The target was a pyridoxamine 5'-phosphate oxidase N-terminal domain-containing protein from Pseudomonadota, with the sequence: MVSTNTVFDAFIQTHRWAVLTHLKRGGAPASSMVAYAVEGNSIVVSTPGKTFKRRAMERDPRVNLCVINNREPFNFVSIEGTVTIETERLEDSTRRVFENIEAVGYAVPENLGQWLKASDRVILRIAPKHFHGVIRSV

The starting design was a 72-residue minibinder: MKLTKEQKKLVLEFYKVYFSGDFKKLEKFLNKNAKKIKKLLADFGILVGDGEEMFDNLIEYMNDLYIKFIMN

Here is the predicted structure of the unmutated complex.
Amino acid sequence: MVSTNTVFDAFIQTHRWAVLTHLKRGGAPASSMVAYAVEGNSIVVSTPGKTFKRRAMERDPRVNLCVINNREPFNFVSIEGTVTIETERLEDSTRRVFENIEAVGYAVPENLGQWLKASDRVILRIAPKHFHGVIRSV
Amino acid sequence: MKLTKEQKKLVLEFYKVYFSGDFKKLEKFLNKNAKKIKKLLADFGILVGDGEEMFDNLIEYMNDLYIKFIMN
């Protein structure tokens, strides 16, 4: 369970795409599209390990993850939280992310360990703190 | 679709700099080669905008090209 709001938690548990917003030096926001998965009470995202956004998040760990259904009625849940960057023991979290997007046509790499090393991935672990959103019927 | 010899050289140079671990060297490489990398990515239907956020996009998609066309 990520959120005590059961409607928001169900939406988060059944989706896979989000806009991740981090804070640049000086506080300006920047956003990117990510795939995520739920792992326990946390949310995990796989990204390349050497990025400017990673350095920014090490400096200021405040993030927003806005989960979207990417079509009408454009439901969303905005998740305010903090990020921790994980550099080791990444296979379980990475597999969870790939399993989420496998249903929409992405495949888990055949040798996940080799893929992780070759792509130099890290896991962004987001601890959720605040939620808001709009969930509408069609 | 395949990488040309020139495109492959650029991807390999990127990967060498990326894995050197020197972030200032990576930033310098991206500044120097941004136009070439953007042209390479455009050949694959990937349009990357300008601004400081551009570099993370270049990094992600150059890494994808390495895995897809060089490692495999």

The site comprised two main stretches of the target, P48 to R55 and Q114 to R121, each part loop and part helix, together with strand residues K24 and A30. Initially, the binder's first helix presented Y15, Y18 and F19 to target G49, K50, A118 and D120. Its second helix placed F23 and E27 against target F52, while its third extended from target K24, past F52 and P48, to W115 and A118.

Each candidate was made from the best design so far and compared with it. All gains, losses and neutral effects, like the structures behind them, were estimated by computation rather than measured.

## Candidate 1

Y15L/F23L/N63H came out far behind the starting design in the prediction. Binder L15 lost the tyrosine's hydrogen bond to the target A118 backbone, and L23 only grazed target R55, whereas phenylalanine had lain against K50, T51, F52 and R55. Although binder H63 reached target P48 and R121, the pose shifted, suggesting that the leucines replaced the rings poorly.

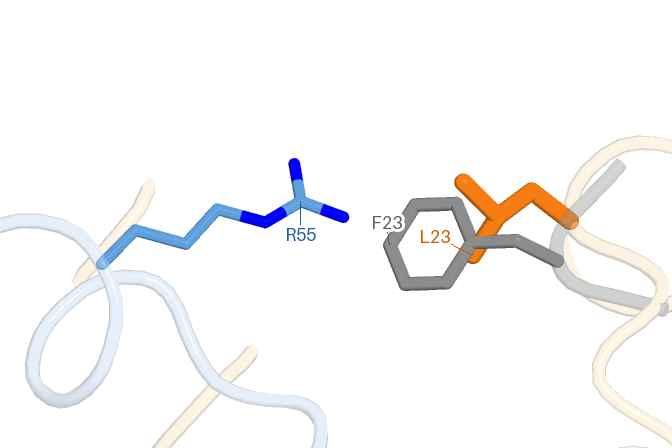
F23L near target R55, with the old binder laid onto the new pose, the old side chain gray, the new one orange and the target blue. Each close-up shows one of several predicted models, with close polar atoms joined by dashes; the text counts only contacts that most of the models share.

## Candidate 2

S20T/N57D was predicted to be advantageous, and both mutations were carried forward. Neither position touched the target consistently, before or after. Elsewhere, binder Y15 settled against target A118, and binder Y18 exchanged target D120 for S119, but these changes did not clearly explain the gain.

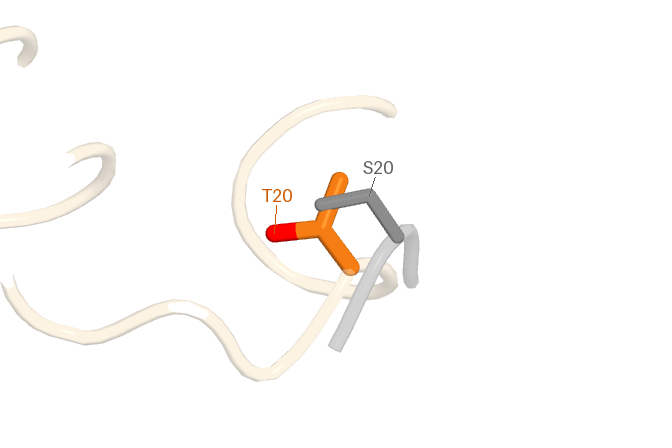
S20T, with no target residue near enough to be drawn.

## Candidate 3

F23Y/I59A was predicted to be severely damaging. The binder could not be placed reliably, leaving its new contacts unknown. Binder F23 and I59 had both rested on target T51 and F52, so adding a hydroxyl to one while shortening the other may have disturbed a shared patch.

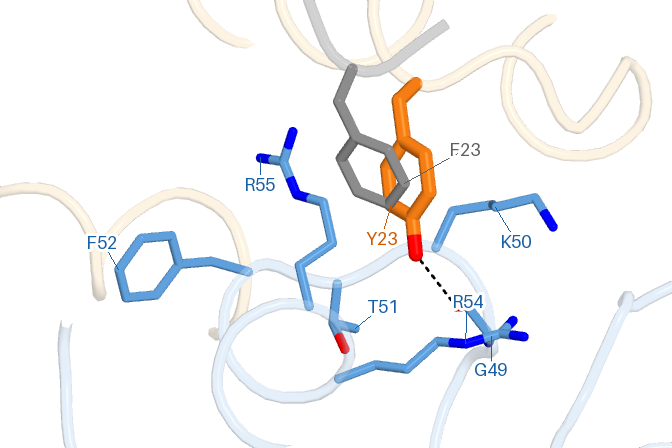
F23Y among target G49, K50, T51, F52, R54 and R55.

## Candidate 4

The single mutation F55D came out behind in the prediction. The aspartate still touched target F52, but binder Y15 lost its contacts with target A118. A carboxylate was probably a poorer neighbour for the target's aromatic ring than phenylalanine, since shielding a charge from water is costly.

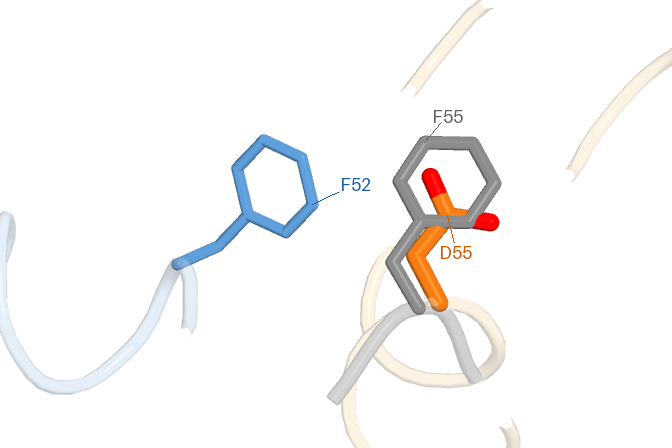
F55D beside target F52.

## Candidate 5

The prediction put Y15E/F23E/F55I far behind. Binder E15 lost contact with target A118, while binder I55 stayed against target F52. Binder E23 formed a salt bridge with target R55 but gave up K50, T51 and F52, and one ion pair may have been little compensation for that surface.

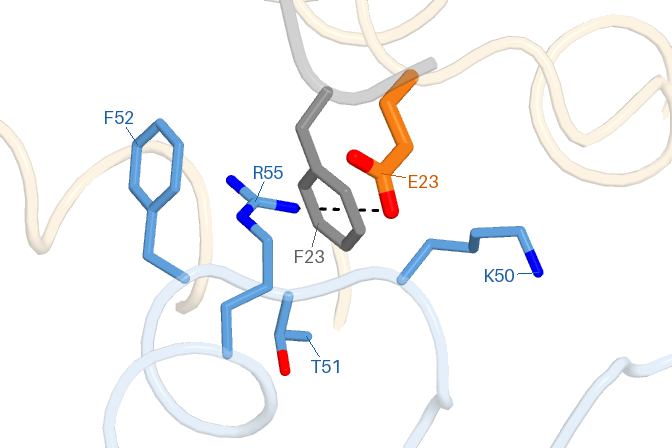
F23E with target K50, T51, F52 and R55.

## Candidate 6

Y18M/F23M/D56N also came out far behind in the prediction, and no dependable pose emerged. Methionine lacks the hydroxyl of binder Y18, a residue that had hydrogen-bonded to the target backbone at G49, K50 and S119. The binder also lost a ring and a negative charge beside target F52, so the cause could not be isolated.

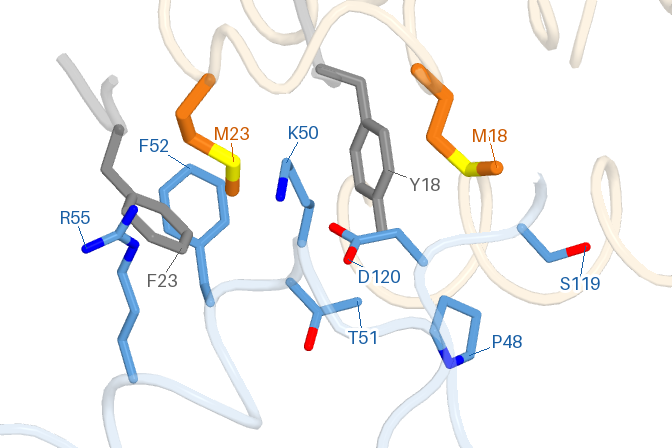
F23M and Y18M with target P48, K50, T51, F52, R55, S119 and D120.

## Candidate 7

For F19I/E27I/D56E, the predicted effect was strongly damaging. Binder I27 and E56 preserved their predecessors' contacts, whereas I19 merely brushed target A118, where phenylalanine had covered A118, S119 and D120. Binder Y15 and Y18 also lost contacts, making a loosened first helix a plausible, though unproven, explanation.

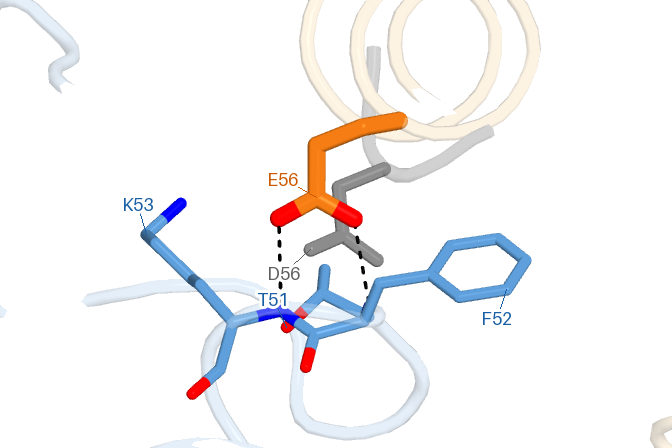
D56E beside target T51, F52 and K53.

## Candidate 8

Y15R/L47E/N63L came out ahead in the prediction and became the best design so far. Binder R15 kept the hydrogen bond to the target A118 backbone, and loop position 47 remained without a lasting contact. Where binder N63 had touched target S119, leucine met P48, whose nonpolar ring suits a hydrocarbon side chain. Binder Y18 also regained target D120. No single mutation could be credited.

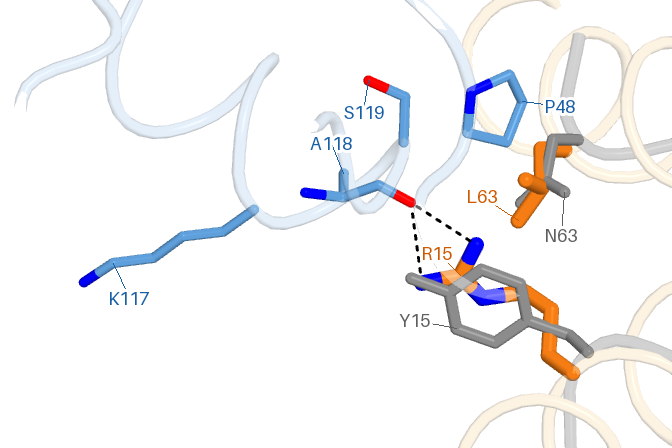
N63L and Y15R with target P48, K117, A118 and S119.

## Candidate 9

R15N was predicted to be tolerated, but brought no gain and was not retained. The hydrogen bond to the target A118 backbone disappeared, while binder E60 formed a salt bridge with target R121. Either the lost bond contributed little or changes elsewhere offset it.

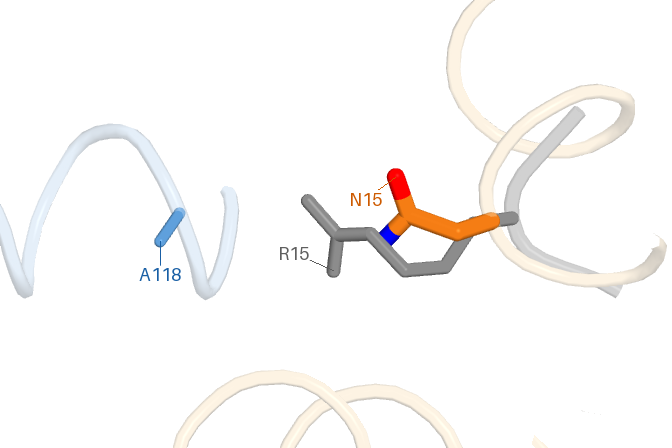
R15N near target A118.

## Candidate 10

F19K/F23R/M71W fell behind in the prediction. Binder K19 gained a salt bridge with target D120, and binder W71 added target W115 to the methionine's contacts. However, binder K19 lay close to target K50, and binder R23 close to target R54 and R55. Repulsion where neutral rings had been may have outweighed the additions.

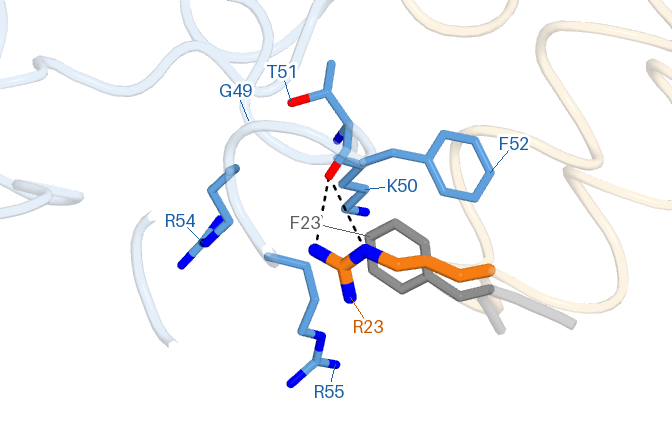
F23R among target G49, K50, T51, F52, R54 and R55.

## Candidate 11

F23Y/E27D/I59A came out about level in the prediction and was not adopted. Binder Y23 left target T51 and F52 but hydrogen-bonded to the G49 backbone. Binder D27 added a salt bridge with target R55, and binder A59 lost target T51. The bridge might explain the contrast with candidate 3, but the parent design had also changed, so E27D was not isolated.

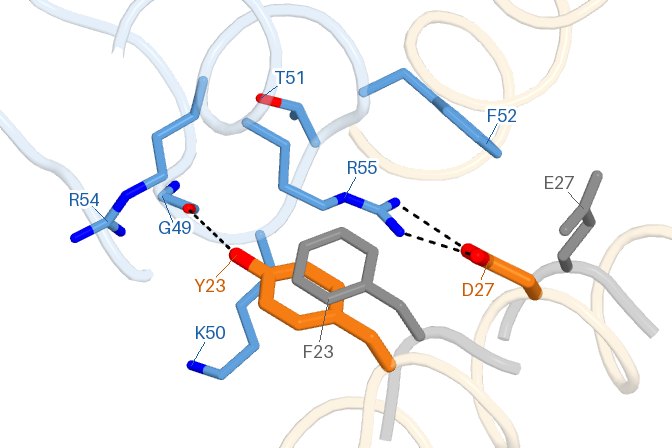
F23Y and E27D with target G49, K50, T51, F52, R54 and R55.

## Candidate 12

V17L/F23D/M71F was predicted to be highly damaging. Binder position 17 remained out of steady contact, and F71 touched target Q114 and A118 as methionine had. The likeliest cause was binder D23, which, much like the earlier glutamate, traded broad aromatic packing for a salt bridge with target R55.

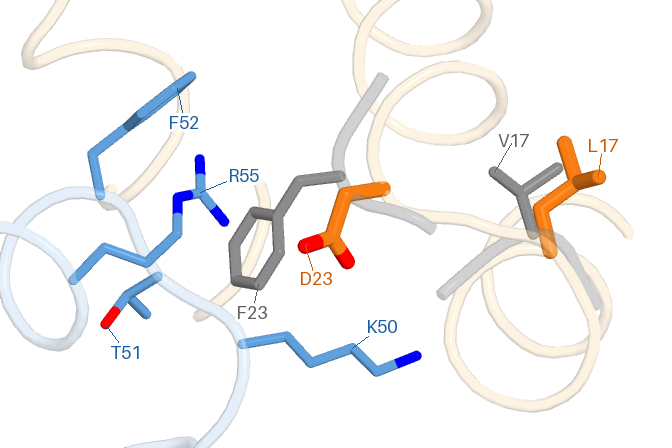
F23D and V17L with target K50, T51, F52 and R55.

## Candidate 13

E60I was tolerated in the prediction, leaving the best design so far unchanged. Isoleucine rested on target P48 just as glutamate had, suggesting that this contact did not depend on charge.

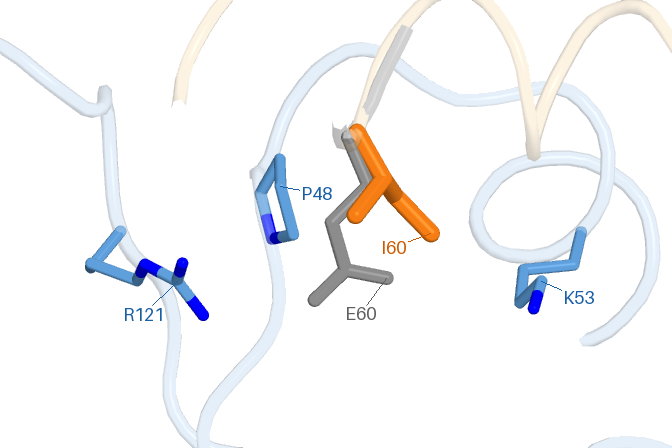
E60I with target P48, K53 and R121.

## Candidate 14

The prediction for E60P was likewise neutral, and glutamate was kept. Proline maintained the contact with target P48, which binder I59 now also reached, while binder E53 lost target A30. Proline often disrupts helices, and the contacts did not explain its acceptance here.

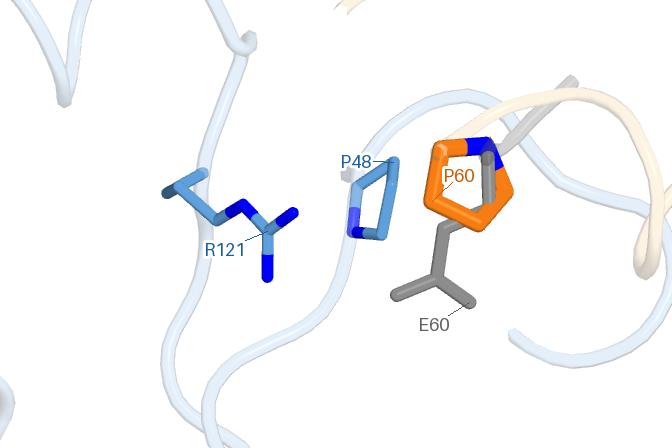
E60P with target P48 and R121.

## Candidate 15

Y18W/F19Q/L63F finished far behind in the prediction. Binder W18 lay against target P48, K50 and D120 but lacked the tyrosine's hydrogen bonds to D120 and the K50 backbone. Binder Q19 lost target D120, and binder F63 met target S119 instead of P48. Larger rings apparently could not make up for these losses.

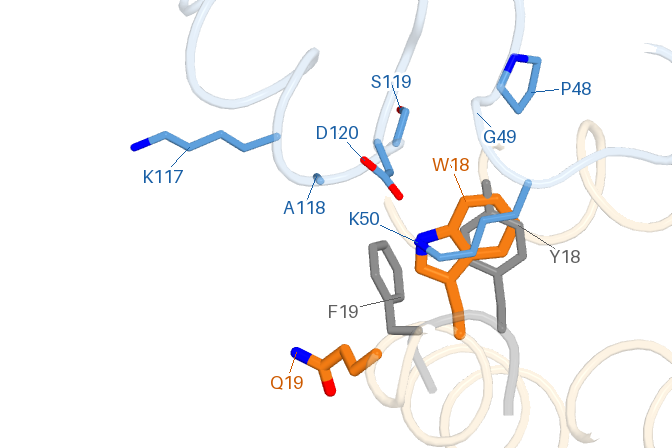
Y18W and F19Q with target P48 to K50 and K117 to D120.

## Candidate 16

F23W/D56R was predicted to be very damaging and yielded no reliable binding geometry. Binder D56 had hydrogen-bonded to the target backbone at F52 and K53, where a long, positive side chain would probably fit poorly. The added bulk at binder position 23 may also have contributed.

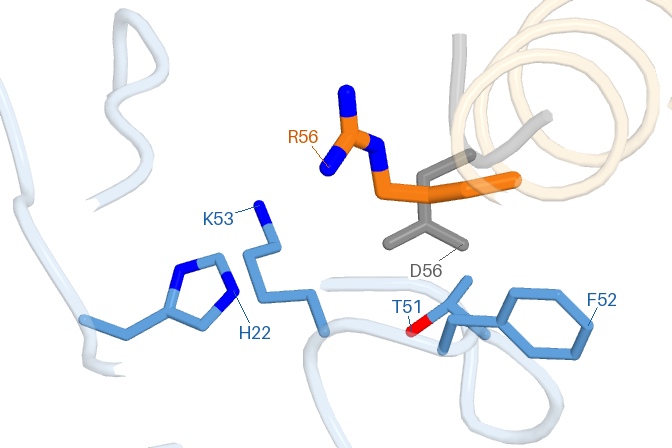
D56R with target H22, T51, F52 and K53.

## Candidate 17

D56Y alone came out far behind in the prediction. Tyrosine still touched target F52 and K53 but lost T51 and both backbone hydrogen bonds. Target F52 and K53 lay at the start of a helix, where exposed amide groups typically favor a carboxylate, so the aspartate had probably capped that helix.

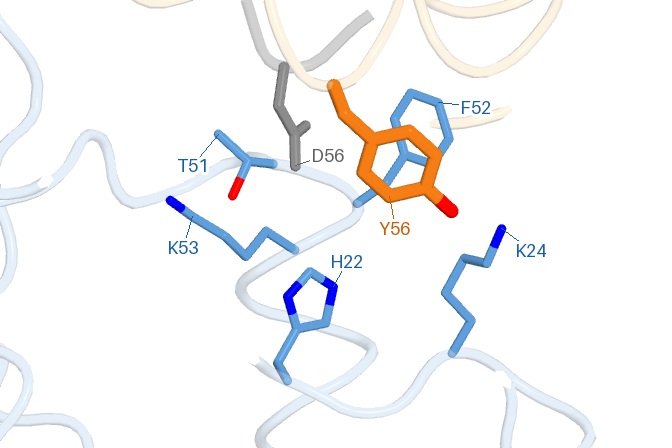
D56Y with target H22, K24, T51, F52 and K53.

## Candidate 18

I59V was predicted to be advantageous and was retained. Isoleucine had touched target T51, whereas valine lay against P48, and binder E52 gained packing against target K24 and F52. Removing one carbon may have let the third helix seat better while keeping a nonpolar contact.

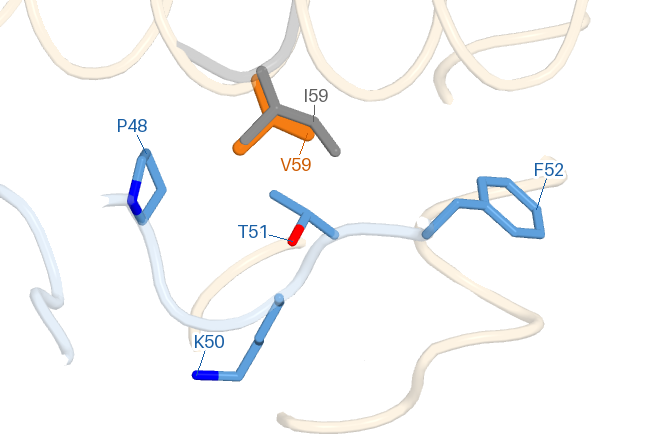
I59V with target P48, K50, T51 and F52.

## The resulting design

Candidate 18 was the best overall and came out far ahead of the starting design in the prediction. It carried Y15R/S20T/L47E/N57D/I59V/N63L, and its interface was modelled with confidence.

Its sequence was: MKLTKEQKKLVLEFRKVYFTGDFKKLEKFLNKNAKKIKKLLADFGIEVGDGEEMFDDLVEYMLDLYIKFIMN

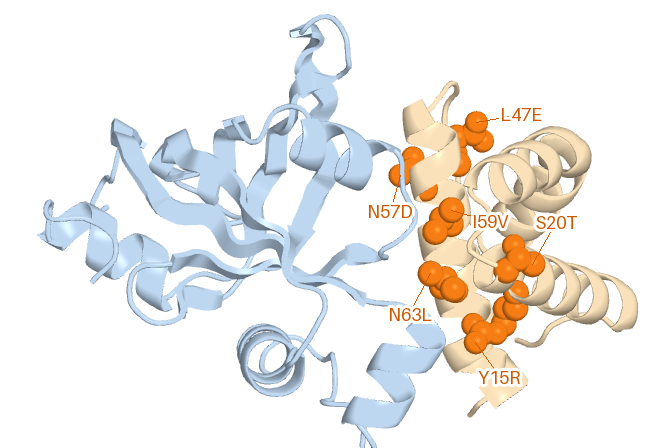
The whole final complex, with the target pale blue, the binder pale orange and side chains that differ from the start as orange spheres.

The predictions favored a binder that surrounded target F52 and satisfied the nearby backbone. Single mutations gave the clearest evidence, supporting aspartate at binder position 56 for its backbone hydrogen bonds, phenylalanine over aspartate at 55, and valine over isoleucine at 59. Combined mutations suggested keeping binder F23 against target T51, F52 and R55, binder Y18 hydrogen-bonded to target K50 and D120, and binder F19 beside target D120.

Around this core, the favored design placed nonpolar V59 and L63 on target P48, and I67 and M71 on the target helix from Q114 to S119. Binder E53 paired with target K24, although neither binder E53 nor I67 was varied. Binder positions 15 and 60 were more permissive, accepting asparagine at the former and isoleucine or proline at the latter.

The predictions disfavored bulky replacements for binder D56, along with combinations that removed the ring at binder position 19 or put either charge at 23. Several such candidates fell behind despite new salt bridges, which argued for preserving aromatic packing and backbone hydrogen bonds before adding charge pairs.